Shaping a minibinder for a winged helix protein

A small, polar serine sits among greasy side chains on our target, a bacterial winged helix DNA-binding domain-containing protein. Facing it is a 69-residue minibinder. Every structure and binding effect described here is a computed prediction, not a laboratory measurement.

Target sequence: MVVNLFQNFNKAFESKVRLGIMSILMVNDNVDFSTLKDLLQVTDGNLASHSKALEELNYIKISKQFIGKKPNTTYEATEIGKKAFADHLNSLELLLKSNK

Starting binder: MSRIEITEATMEKAKTTKNGKIAIRQLRVFLLFLEKNGDDADLDSDEGSYYFILFNAAATAVAKNLAKQ

Predicted starting complex, target first:
Amino acid sequence: MVVNLFQNFNKAFESKVRLGIMSILMVNDNVDFSTLKDLLQVTDGNLASHSKALEELNYIKISKQFIGKKPNTTYEATEIGKKAFADHLNSLELLLKSNK
Amino acid sequence: MSRIEITEATMEKAKTTKNGKIAIRQLRVFLLFLEKNGDDADLDSDEGSYYFILFNAAATAVAKNLAKQ
């Protein structure tokens, strides 16, 4: 029997990009687009599509504003997203400790 | 003071905040992956790079806590 690493885990966090977004937002209260992109080393479109997926799940809140004349996008984890990610971390810990 | 002692002091300060506690937990998951795989740990593999993401995020939070002192 072949068991997928994420068979019983939250599918939202199967993506390294979505895992990365949430992991950063769990430990940084508010992060702008350029900072998040640099930390994840992804393209603009890749960040936009994955963050949109998380927003649709209500795991993150995306805020769009201007700093002067420049558009600025910021990201923060919602309480629902924080709970979902904490549960995912717990599942990973159990997997790593018990999968012998 | 060695780099290990500075790192330990940073971790003790991180434990005093909600974000720091979460960062320590993310680091713990990565360390469990390393412990399970020992010398065979491959951070460039799909699995290794997945867990390394948690380490990298935790490191950003620890570094920020030092800068905000």

That serine is target S23, whose backbone hydrogen-bonds to binder Q26. The binder's second and third helices cover target L19, V27, L89, L92 and L96, while a loop reaches target D29. Each mutant carries replacements in the binder and is compared with the reference, the best design so far.

1. Problem: Which way does V29→I + L54→F + A57→S move binding? Solution: Neither way, by prediction, so the reference stays. In helix 3, F54 adds contact with target F85 and L92, and S57 hydrogen-bonds to target S23. In helix 2, I29 loses valine's fit against target L92 and E93. Gains and losses may cancel.

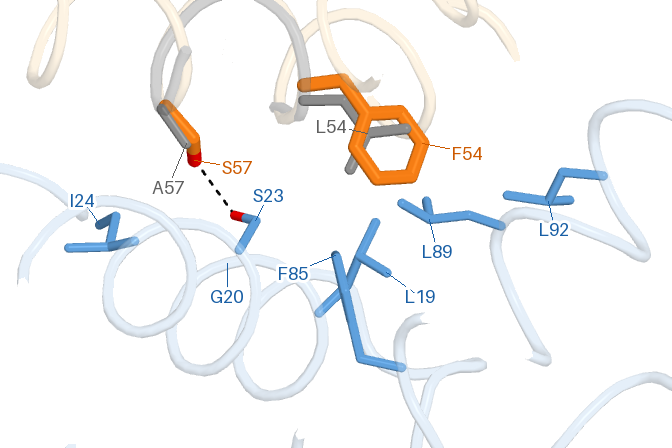
L54→F and A57→S near target S23, F85 and L92, with old side chains gray, new ones orange and target residues blue. In every panel, a dashed line is a polar contact in that particular model; a bond that most other predictions lack is treated as absent in the text.

2. Problem: Is V29→W + S49→E + T60→L an improvement or a regression? Solution: A large predicted regression. The mutant cannot be placed reliably, so its contacts are unknown. Binder V29 originally rests against target L92 and E93, and S49 hydrogen-bonds to target K16. Tryptophan may be too bulky, but its effect is not isolated.

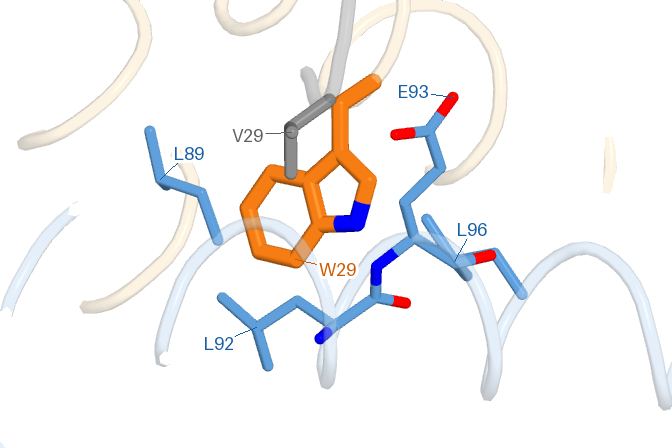
V29→W beside target L89, L92, E93 and L96.

3. Problem: Does N19→F + R25→T + I53→A compromise recognition of the target? Solution: Yes, predicted recognition suffers badly. F19 still meets target V27 but cannot make asparagine's hydrogen bonds to that residue's backbone and target D29. T25 loses the salt bridge to target E93, which binder R28 picks up, and little A53 gives up contact with target L19.

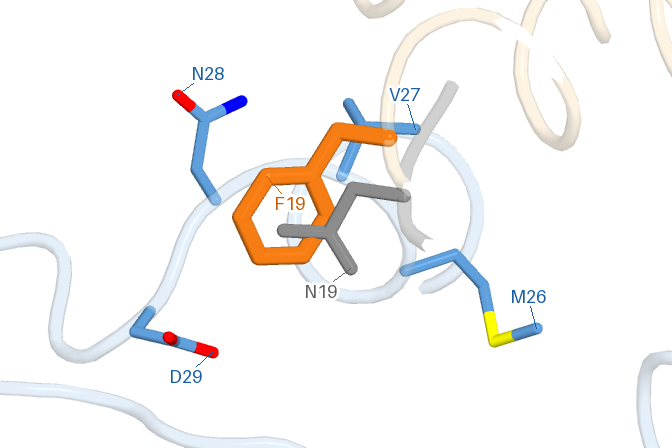
N19→F beside target M26, V27, N28 and D29.

4. Problem: In which direction does binding shift with I22→Y + Y50→I + T60→A? Solution: Downward, in the prediction. I50 keeps touching target K16 and L19 but lacks tyrosine's hydroxyl, which bonds to target H88 and the F13 backbone. Y22 retains target M26 and loses V27, while position 60 has little contact to lose.

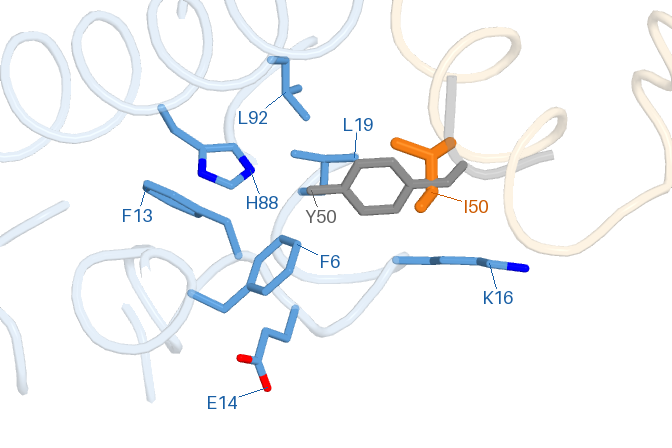
Y50→I among target F13, K16, L19, H88 and L92.

5. Problem: For binding, is I6→T + T17→V + N19→Y a step forward or back? Solution: A predicted step forward, and this mutant becomes the reference. In the loop, Y19 lies against target M26, V27 and D29 and hydrogen-bonds to D29. Salt bridges also appear from binder K15 to target D29 and binder R28 to target E93. T6 and V17 make no lasting contact, so tyrosine is the likeliest contributor, though unproven.

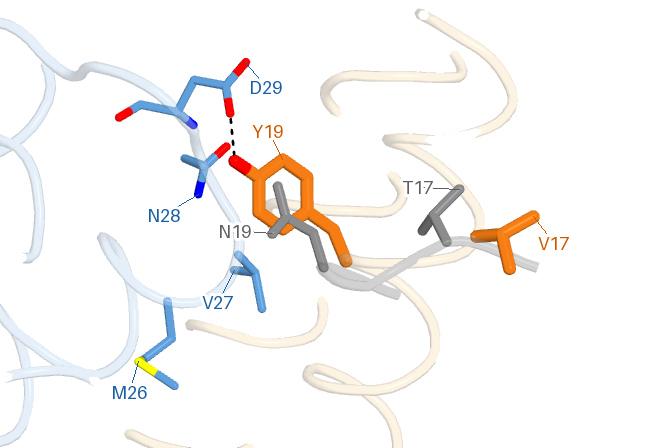
N19→Y and T17→V with target M26, V27, N28 and D29.

6. Problem: Does R28→K compromise recognition? Solution: No, predicted recognition is about the same, and the reference keeps arginine. Lysine preserves the charge in helix 2 but drops the salt bridge to target E93, suggesting that this bridge adds little.

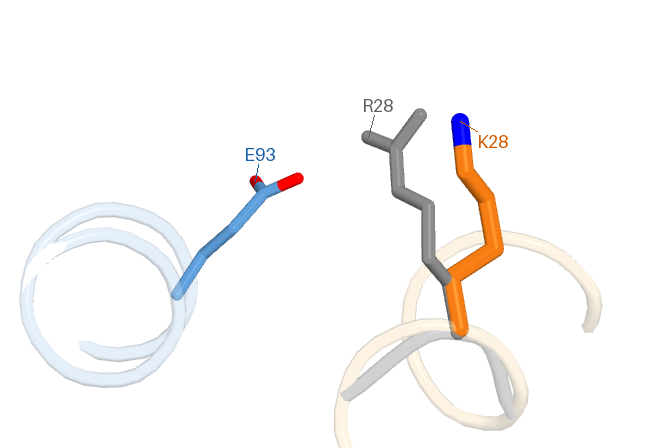
R28→K with target E93.

7. Problem: Where does Y19→W + K36→Q + Y50→M take binding? Solution: Sharply downward, as modelled. W19 merely grazes target V27 and loses the hydrogen bond to target D29, and Q36 loosens from target L96. M50 still contacts target L19 but cannot reproduce the bonds to target F13 and H88. Greasy bulk seems a poor substitute for these tyrosines.

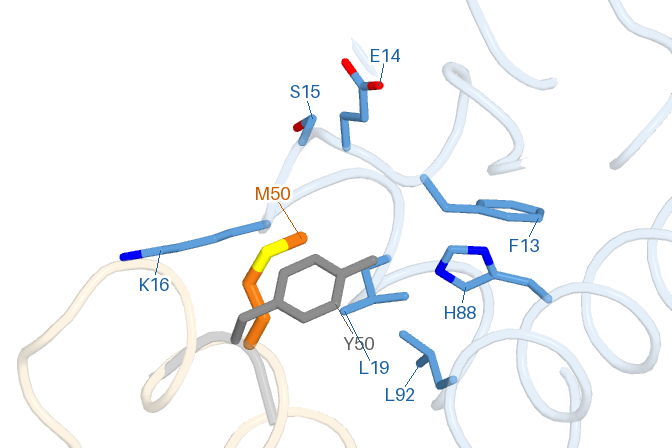
Y50→M near target F13, E14, K16, L19 and H88.

8. Problem: Is L54→E an improvement or a regression on the reference? Solution: A large predicted regression, with no dependable bound arrangement. Binder L54 nestles between target L19 and L89. Burying a carboxylate there probably strips away its water without offering a compensating partner.

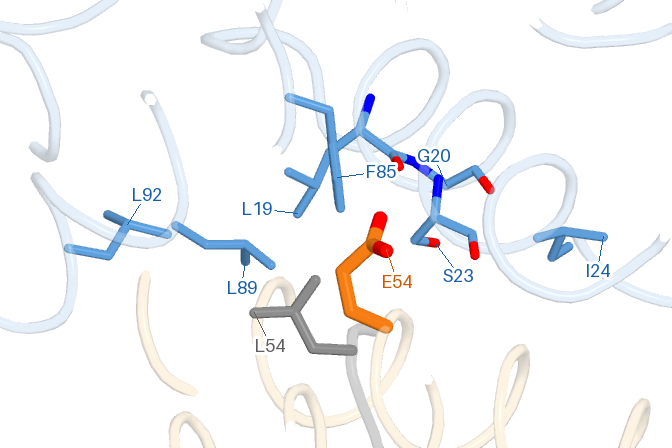
L54→E, laid onto the earlier design's pose, among target L19, F85 and L89.

9. Problem: Is recognition compromised by Y19→K + Q26→I + A61→V? Solution: Yes, it is predicted to weaken. K19 forms a salt bridge with target D29, but binder K15 loses its own. I26 stays against target S23 and F85, yet its hydrocarbon side chain cannot bond to the S23 backbone. V61, like alanine, touches target V27.

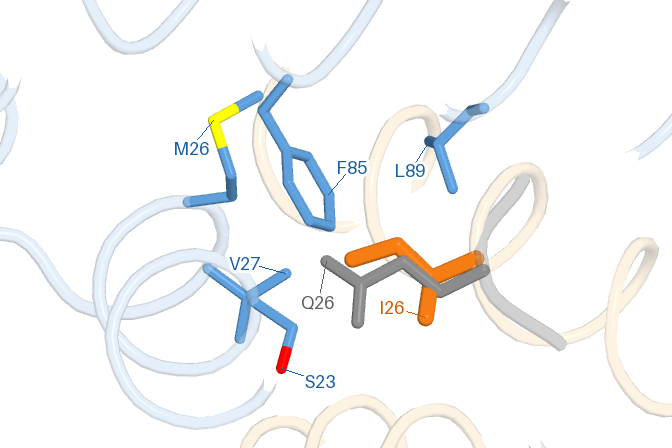
Q26→I beside target S23, F85 and L89.

10. Problem: Which way does binding go with K15→N + R25→Y + Q26→H? Solution: Steeply downward, by prediction. The binder shifts, and none of the new side chains holds the target steadily. Position 15 loses target D29, position 25 loses target L89 and N90, and position 26 loses target S23 and F85. Which replacement drives the shift is unclear.

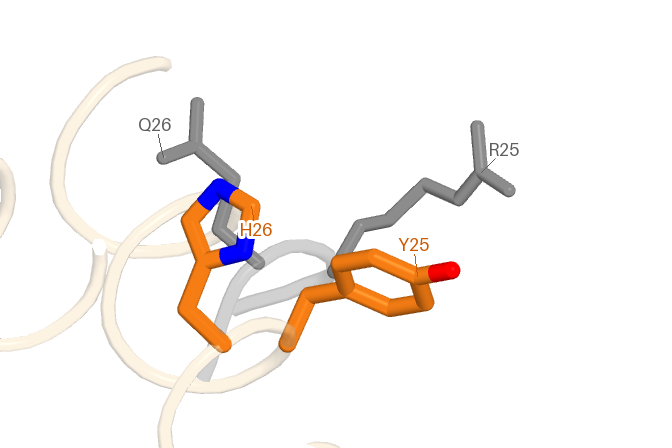
Q26→H and R25→Y, with the old binder laid onto the new pose.

11. Problem: Is Q26→S a gain or a loss for binding? Solution: A predicted loss. Serine is polar but apparently too short to reach from helix 2: it loses the bond to the target S23 backbone and only brushes target F85 and L89. This position seems to need both reach and a hydrogen-bonding tip.

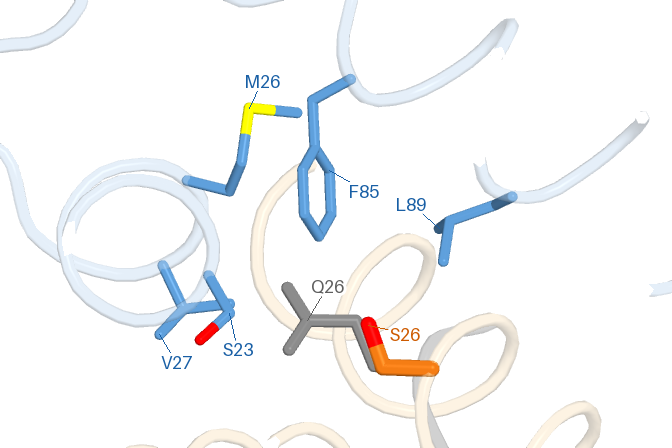
Q26→S with target S23, F85 and L89.

12. Problem: Does Y19→R + A23→L + K64→D compromise recognition? Solution: Yes, modelled recognition declines. R19 bonds to the target V27 backbone but gives up target M26 and D29. L23 finds no steady partner, and D64 only skims target T35. Binder Q26 also loses its hold on target S23, so some of the cost may be indirect.

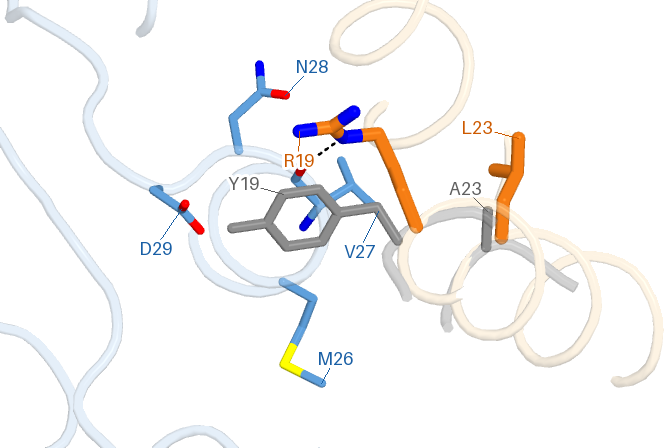
Y19→R and A23→L near target M26, V27 and D29.

13. Problem: In which direction does R25→F + S45→E + A61→G move binding? Solution: Far downward, in the prediction. No trustworthy complex emerges, so contacts cannot explain the result. Phenylalanine cannot make arginine's hydrogen bond to target N90, while glycine removes the methyl group facing target V27 and may loosen helix 3.

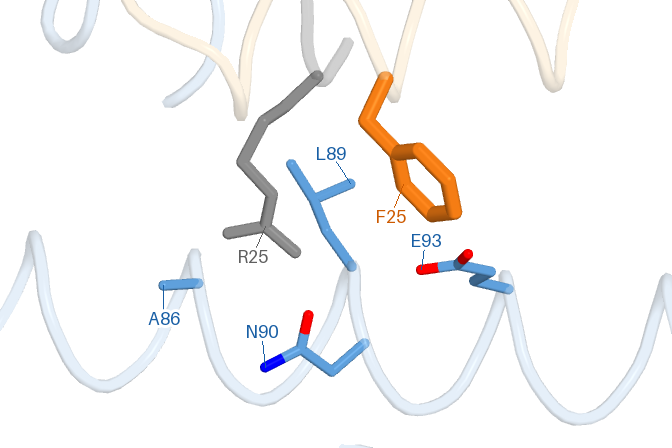
R25→F beside target A86, L89, N90 and E93.

14. Problem: Is K15→H + R25→W + D46→T an improvement or a regression? Solution: A large predicted improvement, making this the new reference. From helix 2, W25 spreads across target A86, L89 and N90 and hydrogen-bonds to target E93. T46 trades a salt bridge with target K16 for contact with target V2. H15 loses the bridge to target D29, which binder K18 takes over. Tryptophan's broad ring and NH group plausibly help, but it is not tested alone.

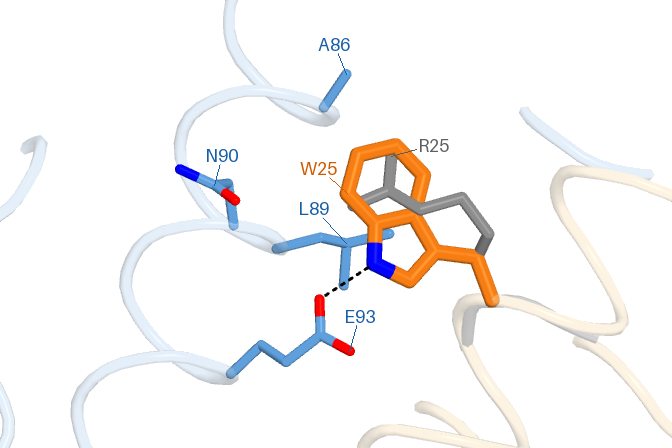
R25→W beside target A86, L89, N90 and E93.

15. Problem: Does F33→T + Y51→I + L54→H compromise recognition? Solution: Yes, severely by prediction, leaving no credible placement. In the reference, these positions together cover target L5, L19, L89, L92 and L96. Smaller or more polar side chains probably suit this leucine-rich surface poorly.

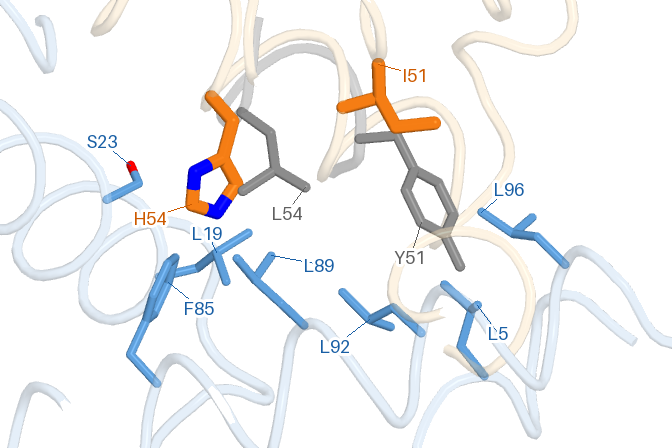
L54→H and Y51→I, laid onto the earlier design's pose, near target L19, L89, L92 and L96.

16. Problem: Which way does H15→K move binding? Solution: Upward, as computed, so the restored lysine joins the reference. Neither side chain steadily contacts the target from helix 1. Binder Y19 gains a bond to the target D29 backbone, while binder Y51 loses target L5. The effect looks indirect, and the contacts do not fully explain it.

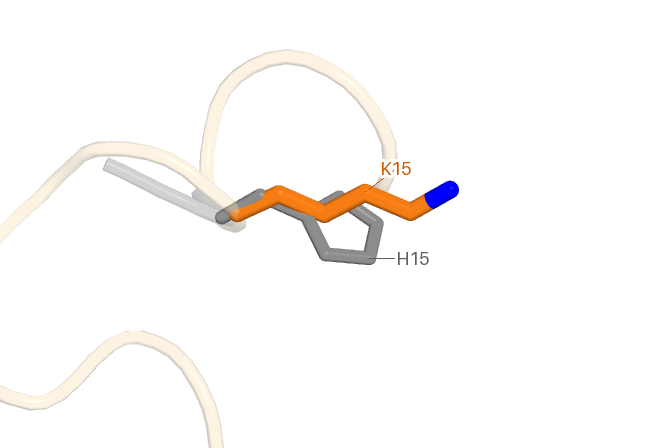
H15→K on the binder.

The best design is mutant 16, which carries I6→T + T17→V + N19→Y + R25→W + D46→T and is predicted to bind far better than the start.

Final binder: MSRIETTEATMEKAKTVKYGKIAIWQLRVFLLFLEKNGDDADLDSTEGSYYFILFNAAATAVAKNLAKQ

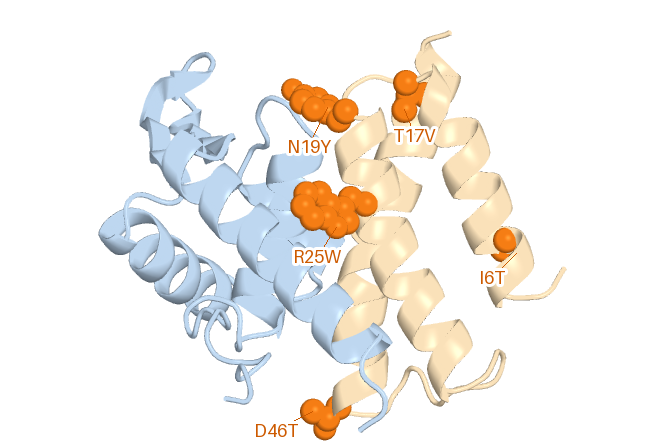
The final complex, with the target pale blue, the binder pale orange and side chains that differ from the start as orange spheres.

So what does this target want? The predictions favor a hydrophobic center: leucine, or perhaps phenylalanine, at binder position 54 against target L19, F85 and L89, with binder V29, L32, F33 and Y51 covering the patch around target L92 and L96.

Around that center, they favor side chains that both cover surface and hydrogen-bond. Binder Q26 reaches the target S23 backbone, binder Y50 meets target F13 and H88, binder Y19 engages target V27 and D29, and binder W25 spans target L89 and E93. The evidence is most direct at positions 26 and 54, and for lysine over histidine at 15; the other preferences rest on contacts and combined replacements.

The predictions argue against burying an acid at binder position 54 or shortening Q26 and, less directly, against great bulk at 29 or giving up the tyrosines at 19 and 50. They also caution against prizing every salt bridge, since the one from binder R28 can go at little predicted cost.